# Designing a minibinder for a Winogradskyella lipocalin

The target is a lipocalin family protein from Winogradskyella, possibly a single domain of it.

Target sequence: MKSLFKNYKLVLVALLIVPLAACSSDDDSINEPTVTELIIQKWYYYKMEDPNATPPAEVILSDCKQNNSLHIFDDGTIEVKSFNLYNDECQLMNVNNLTYEIDENNQYMTVVDDNDYTQQLEIISVTSNSLVLAGEDTILHFKR

The site lies mostly on the target's strands and mixes hydrophobic side chains with asparagines and acidic residues. The binder is a 65-residue miniprotein.

Starting binder sequence: VAKFRMRFTIKKKNGTYFSILGVFKVVYDEEDGEYYAYTPYGEVYLLEQDEDDDDTYYFDYEVDA

This is the structural model for those sequences.
Amino acid sequence: MKSLFKNYKLVLVALLIVPLAACSSDDDSINEPTVTELIIQKWYYYKMEDPNATPPAEVILSDCKQNNSLHIFDDGTIEVKSFNLYNDECQLMNVNNLTYEIDENNQYMTVVDDNDYTQQLEIISVTSNSLVLAGEDTILHFKR
Amino acid sequence: VAKFRMRFTIKKKNGTYFSILGVFKVVYDEEDGEYYAYTPYGEVYLLEQDEDDDDTYYFDYEVDA
């Protein structure tokens, strides 16, 4: 009965060490895709916002312009297609091929054309079926 | 109709610029000394230079719902 009282200090030290290991259980889902994996898709234009306008501006694109696409490929290329009404028919008006890079922190996408002009976009969010990109003044929502 | 401000950092007198709205062509007109943006649909806008950044130009783009 008399040896139990000497060991309680050792038990307290062991208990303090154990909770540190338990608090760091970062369940990194191996099944959760990265930004780079998610963004490699064909994205259809959907909605534009300017939250800084007075009043704030928001528009859902026309049915025809929702055929507009931003196709991001895993080879570092992008294809941009633009549609508009011509003779009351939704027709492909423009196709452009560009290159892109994503920064080390997966926060920014830089798009470069054949003339070395660049545009930096912030990757606000990406899921399996939605992409939100921001330029300096305009936020654009895409759907798969 | 809603208006969205489009900004471009112009490094060359003529170029193709990606914007999140599509691919725009920016052209310098030697006769009037102004920059113009062409939309992917062939629409033309006069660009205004930013007061604080000489390389930054903008216009207000009209988007139909």
């Amino acid at each position: 009965m008399k040896s139990l009282f000497k060991n309680y200090k050792l038990v307290l030290v062991a208990l303090l060490i154990v909770p540190l290991a338990a608090c760091s259980s970062d369940d990194d889902s191996i099944n959760e895709p990265t930004v780079t994996e998610l963004i490699i898709q064909k994205w259809y234009y959907y909605k534009m916002e300017d939250p800084n306008a007075t009043p704030p501006a928001e528009v859902i694109l026309s049915d025809c312009k929702q055929n507009n696409s931003l196709h991001i490929f895993d080879d570092g290329t992008i294809e941009v297609k633009s549609f508009n009404l011509y003779n009351d028919e939704c027709q492909l008006m423009n196709v452009n091929n560009l290159t892109y890079e994503i920064d080390e922190n997966n926060q920014y996408m830089t798009v470069v054309d054949d003339n070395d002009y660049t545009q930096q976009l912030e990757i606000i969010s990406v899921t399996s079926n939605s992409l939100v990109l921001a330029g300096e003044d305009t936020i654009l929502h895409f759907k798969r | 109709v809603a208006k969205f401000r489009m900004r471009f950092t112009i490094k060359k007198k003529n170029g193709t610029y990606f914007s999140i709205l599509g691919v725009f062509k920016v052209v310098y007109d030697e006769e009037d000394g102004e920059y113009y943006a062409y939309t992917p649909y062939g629409e033309v806008y006069l660009l205004e230079q930013d007061e604080d950044d000489d390389d930054t130009y903008y216009f207000d783009y009209e988007v139909d719902a």

At the outset, binder F4 rests on the target around M48 and V59, binder F18 meets a hydrophobic patch around target L70, and binder K11, K12 and Y17 gather at target Y117.

All structures and binding outcomes here are computed predictions, not measurements. Every swap is made in the binder, and each design is built on and compared with the baseline, the best design so far.

## Design 1: D64F

How does D64F rate as a change to binding? Harmful, the prediction says.

Binder D64 sits in a loop and only grazes target V59 and S62. With phenylalanine there, the binder cannot be placed confidently on the target. Such faint contacts do not explain the loss.

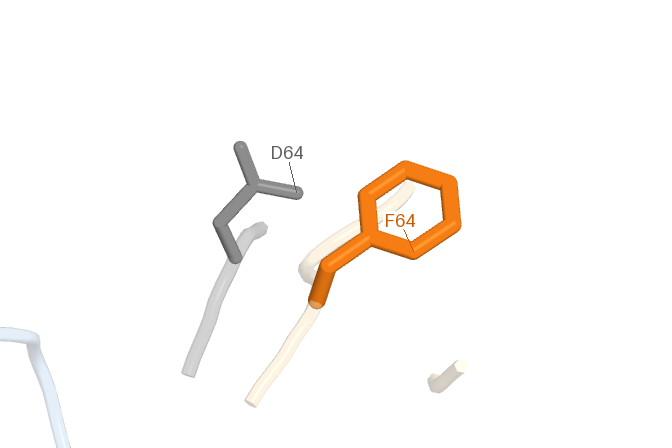
Binder swap D64F is shown with the old side chain gray and the new one orange; target residues, blue in close-ups, are too distant to be drawn here. Throughout, dashed lines are the polar contacts of just the one model drawn; the text goes by what most predictions agree on, which may be fewer bonds.

## Design 2: F4V and L21F

Would F4V with L21F make binding worse or better? Worse, as modelled.

Binder F4, on strand 1, lies against target M48, E49, D50, A57 and V59, while binder loop residue L21 touches target M48. The variant has no reliable pose. Either shrinking one side chain or enlarging the other could spoil the fit.

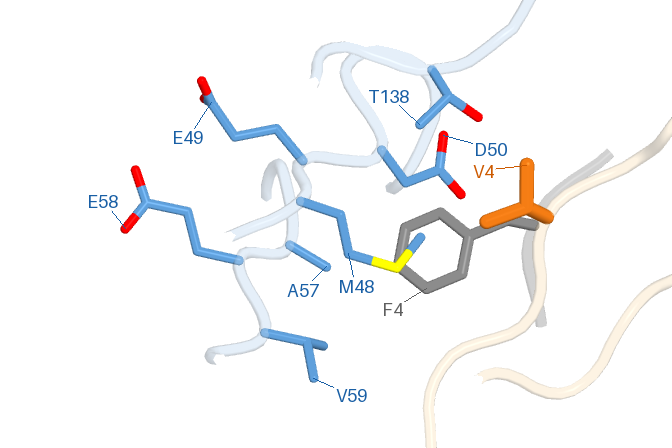
Binder swap F4V is shown with target M48, E49, D50, A57 and V59.

## Design 3: F4Y

Does F4Y hurt or help binding? It is predicted to hurt.

Tyrosine adds only a hydroxyl to the ring that meets target M48, V59 and their neighbors, yet the binder's placement becomes uncertain. The polar tip may lack room or a hydrogen-bond partner.

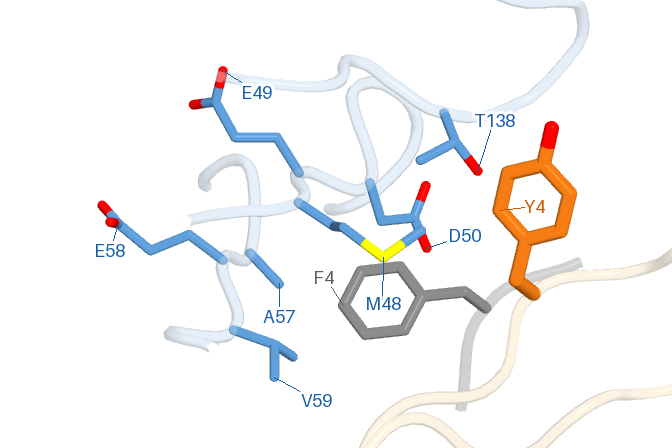
Binder swap F4Y appears beside target M48, E49, D50, A57 and V59.

## Design 4: L21V

If built, would the L21V variant beat the baseline? Probably not; it is expected to fall far short.

Binder L21 leans on target M48, and valine leaves no convincing complex. Being shorter and branched next to the backbone, it may fail to reach the methionine or may distort the loop.

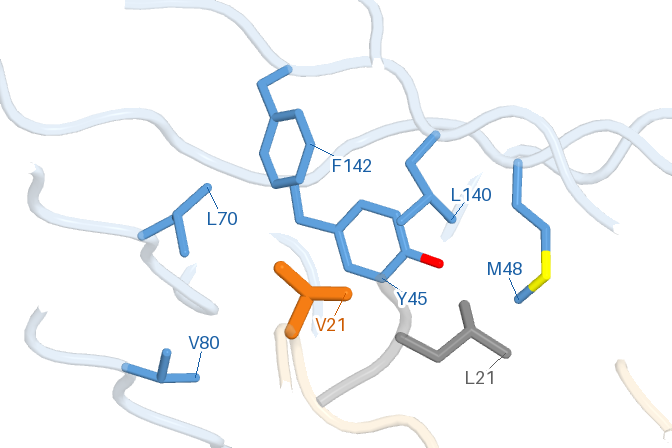
Binder swap L21V is drawn with target Y45, M48, L70, V80, L140 and F142.

## Design 5: K12Y

Should K12Y be adopted or avoided? Avoided, since predicted binding drops.

Binder K12, in a loop, hydrogen-bonds to the backbone of target N115. It also lies against target Y117 and bonds to it through the backbone. The tyrosine variant docks uncertainly, perhaps because a rigid ring cannot follow lysine's flexible reach.

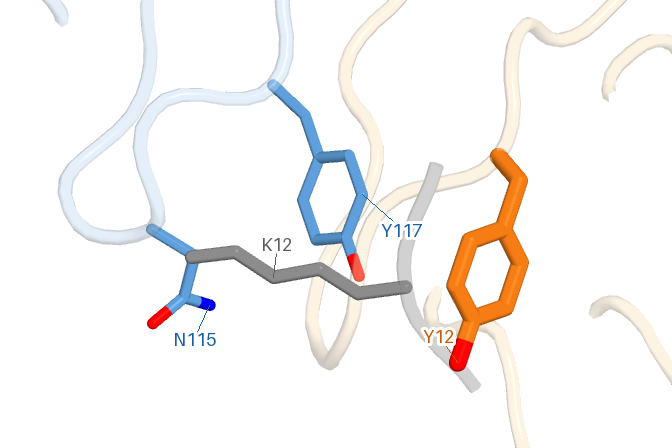
Binder swap K12Y is laid onto the earlier pose beside target N115 and Y117.

## Design 6: Y17M

Is Y17M a gain, a loss or neutral for binding? A predicted loss.

Binder Y17, on strand 2, contacts target Y117. Methionine yields no dependable pose, which suggests that a flat aromatic ring suits this contact better than a flexible chain. The starting design is still the baseline.

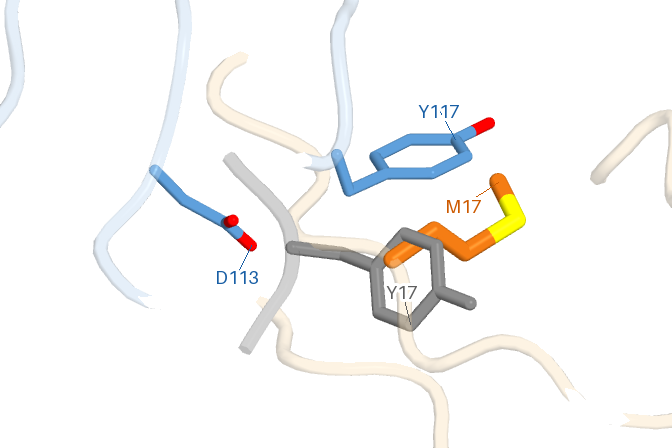
Binder swap Y17M is shown with target D113 and Y117.

## Design 7: F18S and V23P

How do F18S and V23P rate together? Beneficial in the prediction, and both are carried forward.

Binder F18, on strand 2, contacts target L70, V80, L98, V111 and L121. Serine instead touches target D113 and makes a backbone hydrogen bond to it. On strand 3, proline keeps valine's contact with target N96 and trades target V80 for N94.

Elsewhere, binder I20 reaches target L70, and binder S19 and P40 gain backbone hydrogen bonds to target N96 and N94, respectively. Binder K11 leaves target Y117, while binder K12 and T16 lose their bonds to target N115 and D113. The segment seems to reseat, with isoleucine taking over part of the hydrophobic patch, but neither swap can be credited alone.

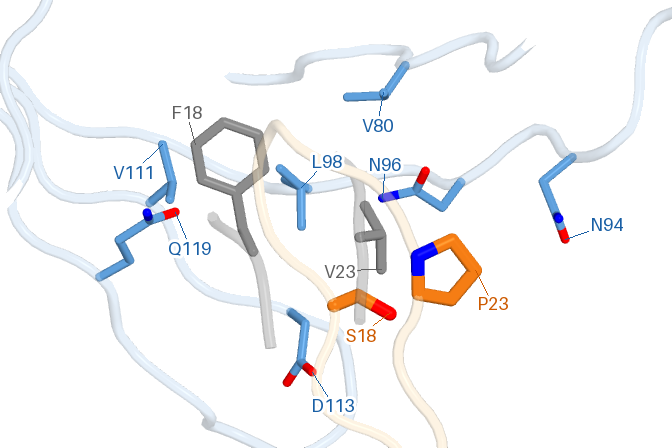
Binder swaps F18S and V23P appear with target V80, N94, N96, L98, V111 and D113.

## Design 8: P23F

Would P23F make binding worse or better? Far worse, as modelled.

Binder P23 nestles against target N94 and N96. With phenylalanine, no trustworthy pose emerges. The large ring may crowd the asparagines, or the backbone may need proline's restraint.

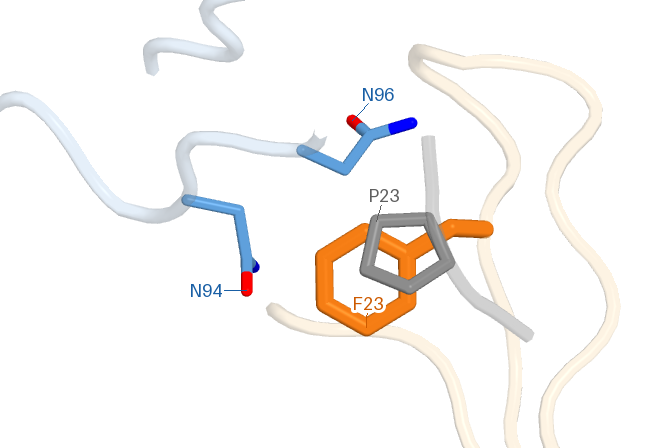
Binder swap P23F is laid onto the earlier pose beside target N94 and N96.

## Design 9: P23L

Does P23L hurt or help binding? It is predicted to hurt greatly.

Leucine keeps the contact with target N96 but not N94. Binder P40 also loses its backbone hydrogen bond to target N94, and binder L21 leaves target L140. Since both larger replacements fare badly, proline's compact, rigid ring probably helps position the surrounding contacts.

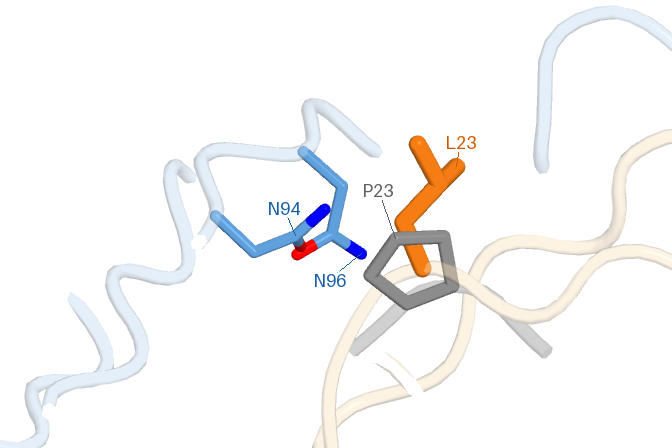
Binder swap P23L is shown with target N94 and N96.

## Design 10: I20D

If built, would the I20D variant beat the baseline? Probably not; its computed binding falls far short.

Binder loop residue I20 fits against target L70, V111, L121 and L140, with backbone hydrogen bonds to target Y45 and Q119. Aspartate leaves the docking unresolved, plausibly because burying a charge among hydrophobic residues is costly.

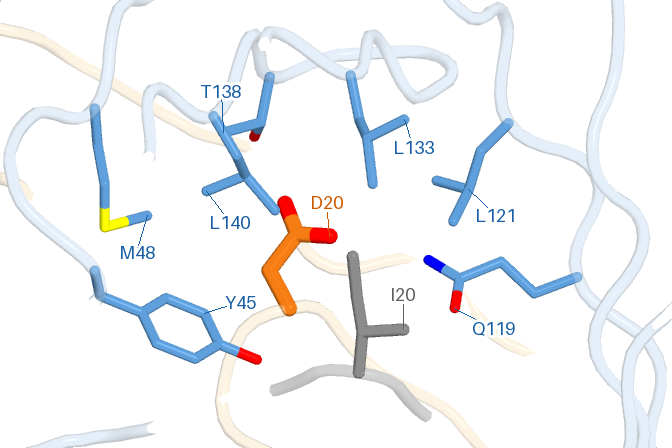
Binder swap I20D is overlaid on the earlier pose with target Y45, Q119, L121 and L140.

## Design 11: S19D

Should S19D be adopted or avoided? Avoided, as predicted binding drops sharply.

Binder S19, in the same loop, makes a backbone hydrogen bond to target N96. The aspartate variant cannot be positioned reliably. A backbone bond alone does not explain this, though space for a larger, charged side chain may be limited.

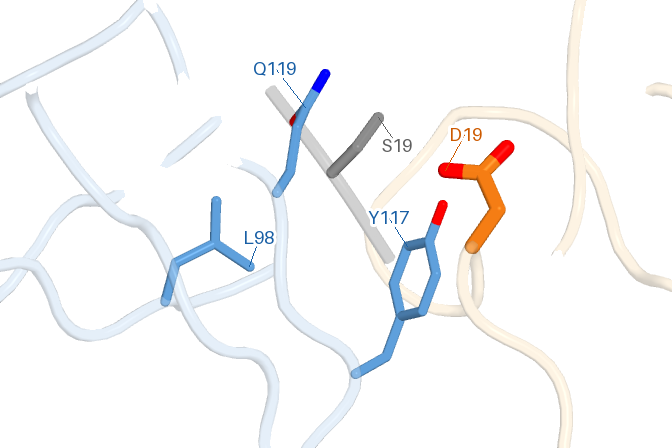
Binder swap S19D is overlaid on the earlier pose with target L98, Y117 and Q119.

## Design 12: F4Y and S18K

Is F4Y with S18K a gain, a loss or neutral? A large predicted loss.

In this baseline, binder F4 touches target M48, E49, D50, V59 and T138, and binder S18 engages target D113. Lysine might seem a good partner for that acid, but the variant finds no convincing pose. F4Y alone is unfavorable in design 3, so lysine's share is unknown.

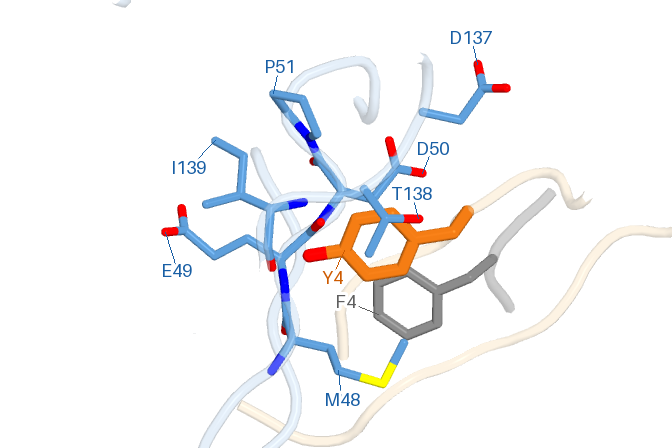
Binder swap F4Y is laid onto the earlier pose near target M48, E49, D50 and T138.

## Design 13: A2V

How does A2V rate as a change to binding? Strongly beneficial in the prediction, and it joins the baseline.

Binder A2, on strand 1, touches only target V59. Valine extends the contact to target M48, E49, A57 and E58. Binder F4 leaves target M48, E49 and D50 for target G135 and L140, while binder K3 gains a backbone hydrogen bond to target T138. Valine's added hydrophobic bulk appears to take over the ring's old patch, letting the strand cover more of the target.

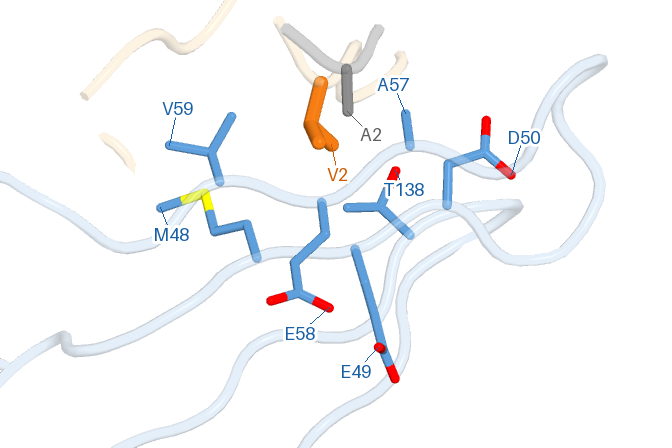
Binder swap A2V is shown with target M48, E49, A57, E58 and V59, with the old binder laid onto the new pose.

## Design 14: P40I and A65R

Would P40I with A65R make binding worse or better? Far worse, as modelled.

At binder loop position 40, isoleucine touches target N94, as proline does. The binder's terminal A65 brushes target V59 through S62 and K65, whereas arginine holds no lasting contact. The pose shifts: binder Y61 reaches target M48, and binder V2 loses target M48, E49 and E58. That displacement may account for the decline, and either swap could cause it.

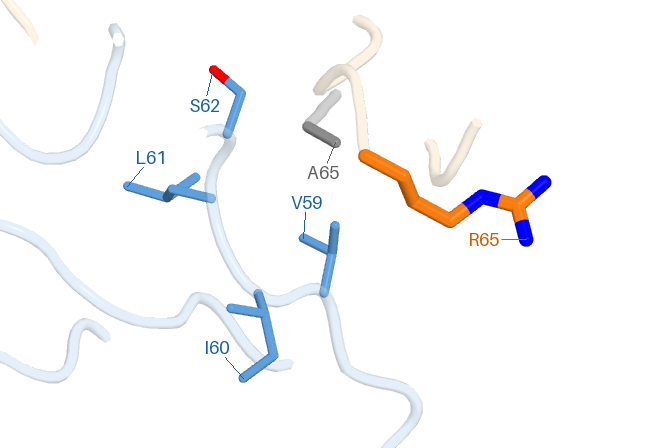
Binder swap A65R appears with target V59, I60, L61 and S62.

## Design 15: I10K

Does I10K hurt or help binding? It is predicted to help, and it is carried forward.

Neither side chain at this binder loop position steadily touches the target. Binder Y41 gains a hydrogen bond to target N94, while binder K11 loses a salt bridge with target D116 and binder P23 leaves target N96. These changes do not clearly explain the gain; lysine may simply suit a loop near an acidic target.

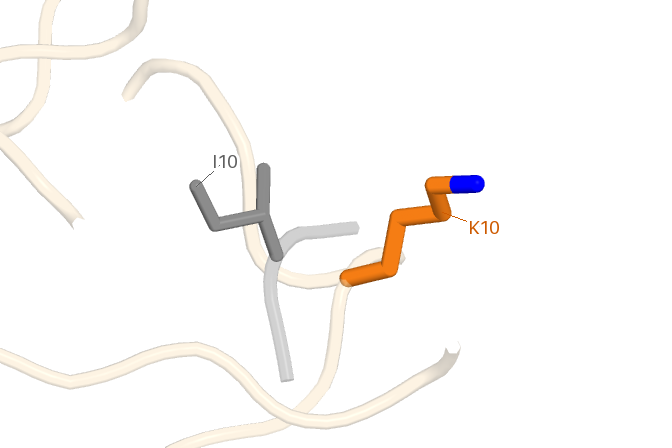
Binder swap I10K is shown with no target residue close enough to draw.

## Design 16: V63I

If built, would the V63I variant beat the baseline? Probably not; they are predicted to be about even, so valine stays.

On binder strand 6, both residues touch target M48. Isoleucine's extra carbon finds no new partner.

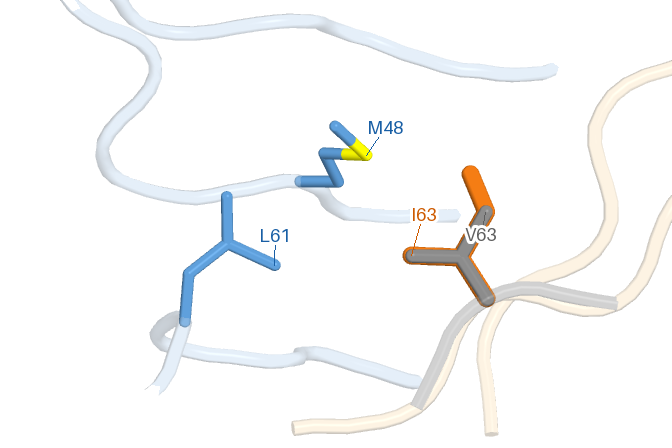
Binder swap V63I is drawn with target M48 and L61.

## Design 17: Y61L

Should Y61L be adopted or avoided? There is little reason for either; it is neutral in the prediction, and the baseline stands.

Neither tyrosine nor leucine maintains a target contact at this position on binder strand 6, which probably explains the tolerance.

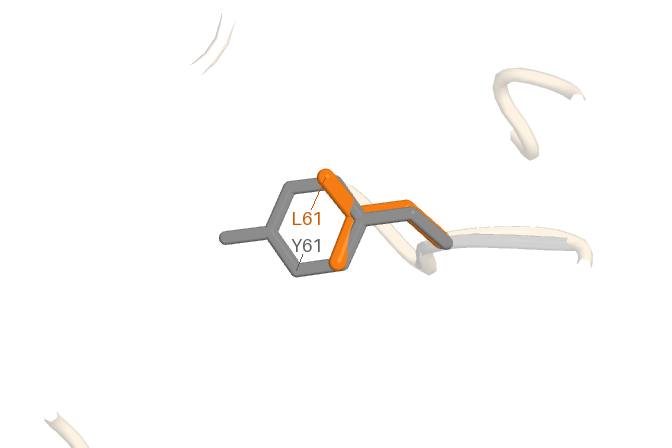
Binder swap Y61L is shown with no target residue near enough to include.

## Design 18: F4V and S19R

Is F4V with S19R a gain, a loss or neutral? A large predicted loss.

Binder F4 now rests on target G135, T138 and L140, and binder S19 retains its backbone bond to target N96. The variant's placement is unreliable. Valine may cover too little surface, or arginine may crowd the loop, but the effects cannot be separated.

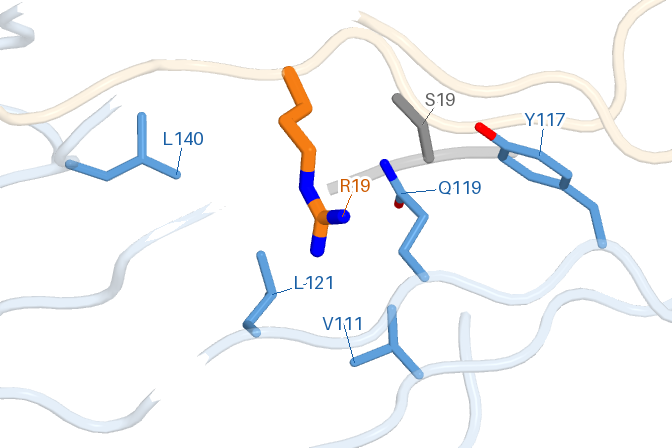
Binder swap S19R is overlaid on the earlier pose with target V111, Y117, Q119 and L121.

## Design 19: Y17K and I20H

How do Y17K and I20H rate together? Very harmful, according to the prediction.

Binder Y17 lies against target N115 and Y117. Binder I20 contacts target L70 and L121 and makes backbone bonds to target Y45 and Q119. The variant forms no credible complex. Losing the aromatic contact or burying a polar ring could be responsible, in keeping with designs 6 and 10.

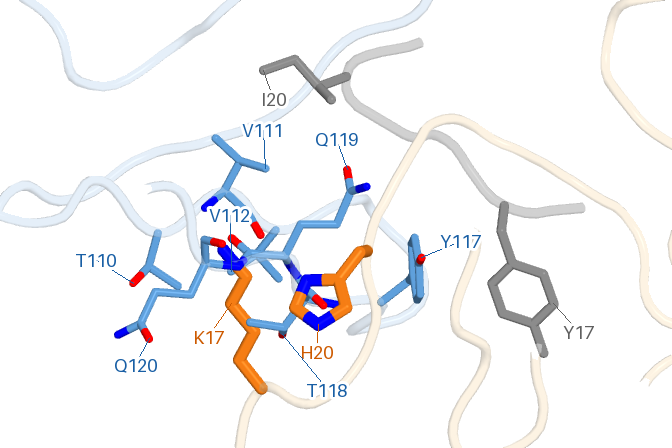
Binder swaps Y17K and I20H are laid onto the earlier pose near target V111, Y117 and Q119.

## What this target wants from a binder

The best overall is design 15, which carries A2V, I10K, F18S and V23P. It is predicted to bind far better than the start, with a confidently modelled interface.

Final binder sequence: VVKFRMRFTKKKKNGTYSSILGPFKVVYDEEDGEYYAYTPYGEVYLLEQDEDDDDTYYFDYEVDA

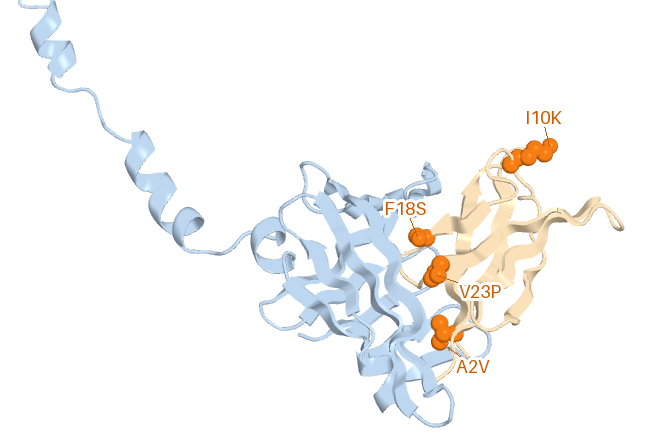
The final complex shows the target in pale blue and the binder in pale orange, with side chains that differ from the start as orange spheres.

The predictions favor hydrophobic side chains of well-matched size: binder V2 against target M48 and V59, binder F4 against target T138 and L140, binder I20 against target L70 and L121, and binder L21 against target Y45 and M48.

Around these, they favor an aromatic binder Y17 beside target Y117, and small serines at binder positions 18 and 19, where backbone hydrogen bonds reach target D113 and N96. Binder P23, introduced together with S18, supplies a compact ring beside target N94, which binder P40 and Y41 also engage. Binder D64 forms a salt bridge with target K65, and lysine is preferred to isoleucine at binder position 10, away from direct contact. V63I and Y61L make little difference.

In the binder, the predictions argue against aspartate at 19 or 20, bulky residues at 23, valine at 21 and methionine at 17. On the starting design, they also disfavor tyrosine at 4 or 12 and phenylalanine at 64.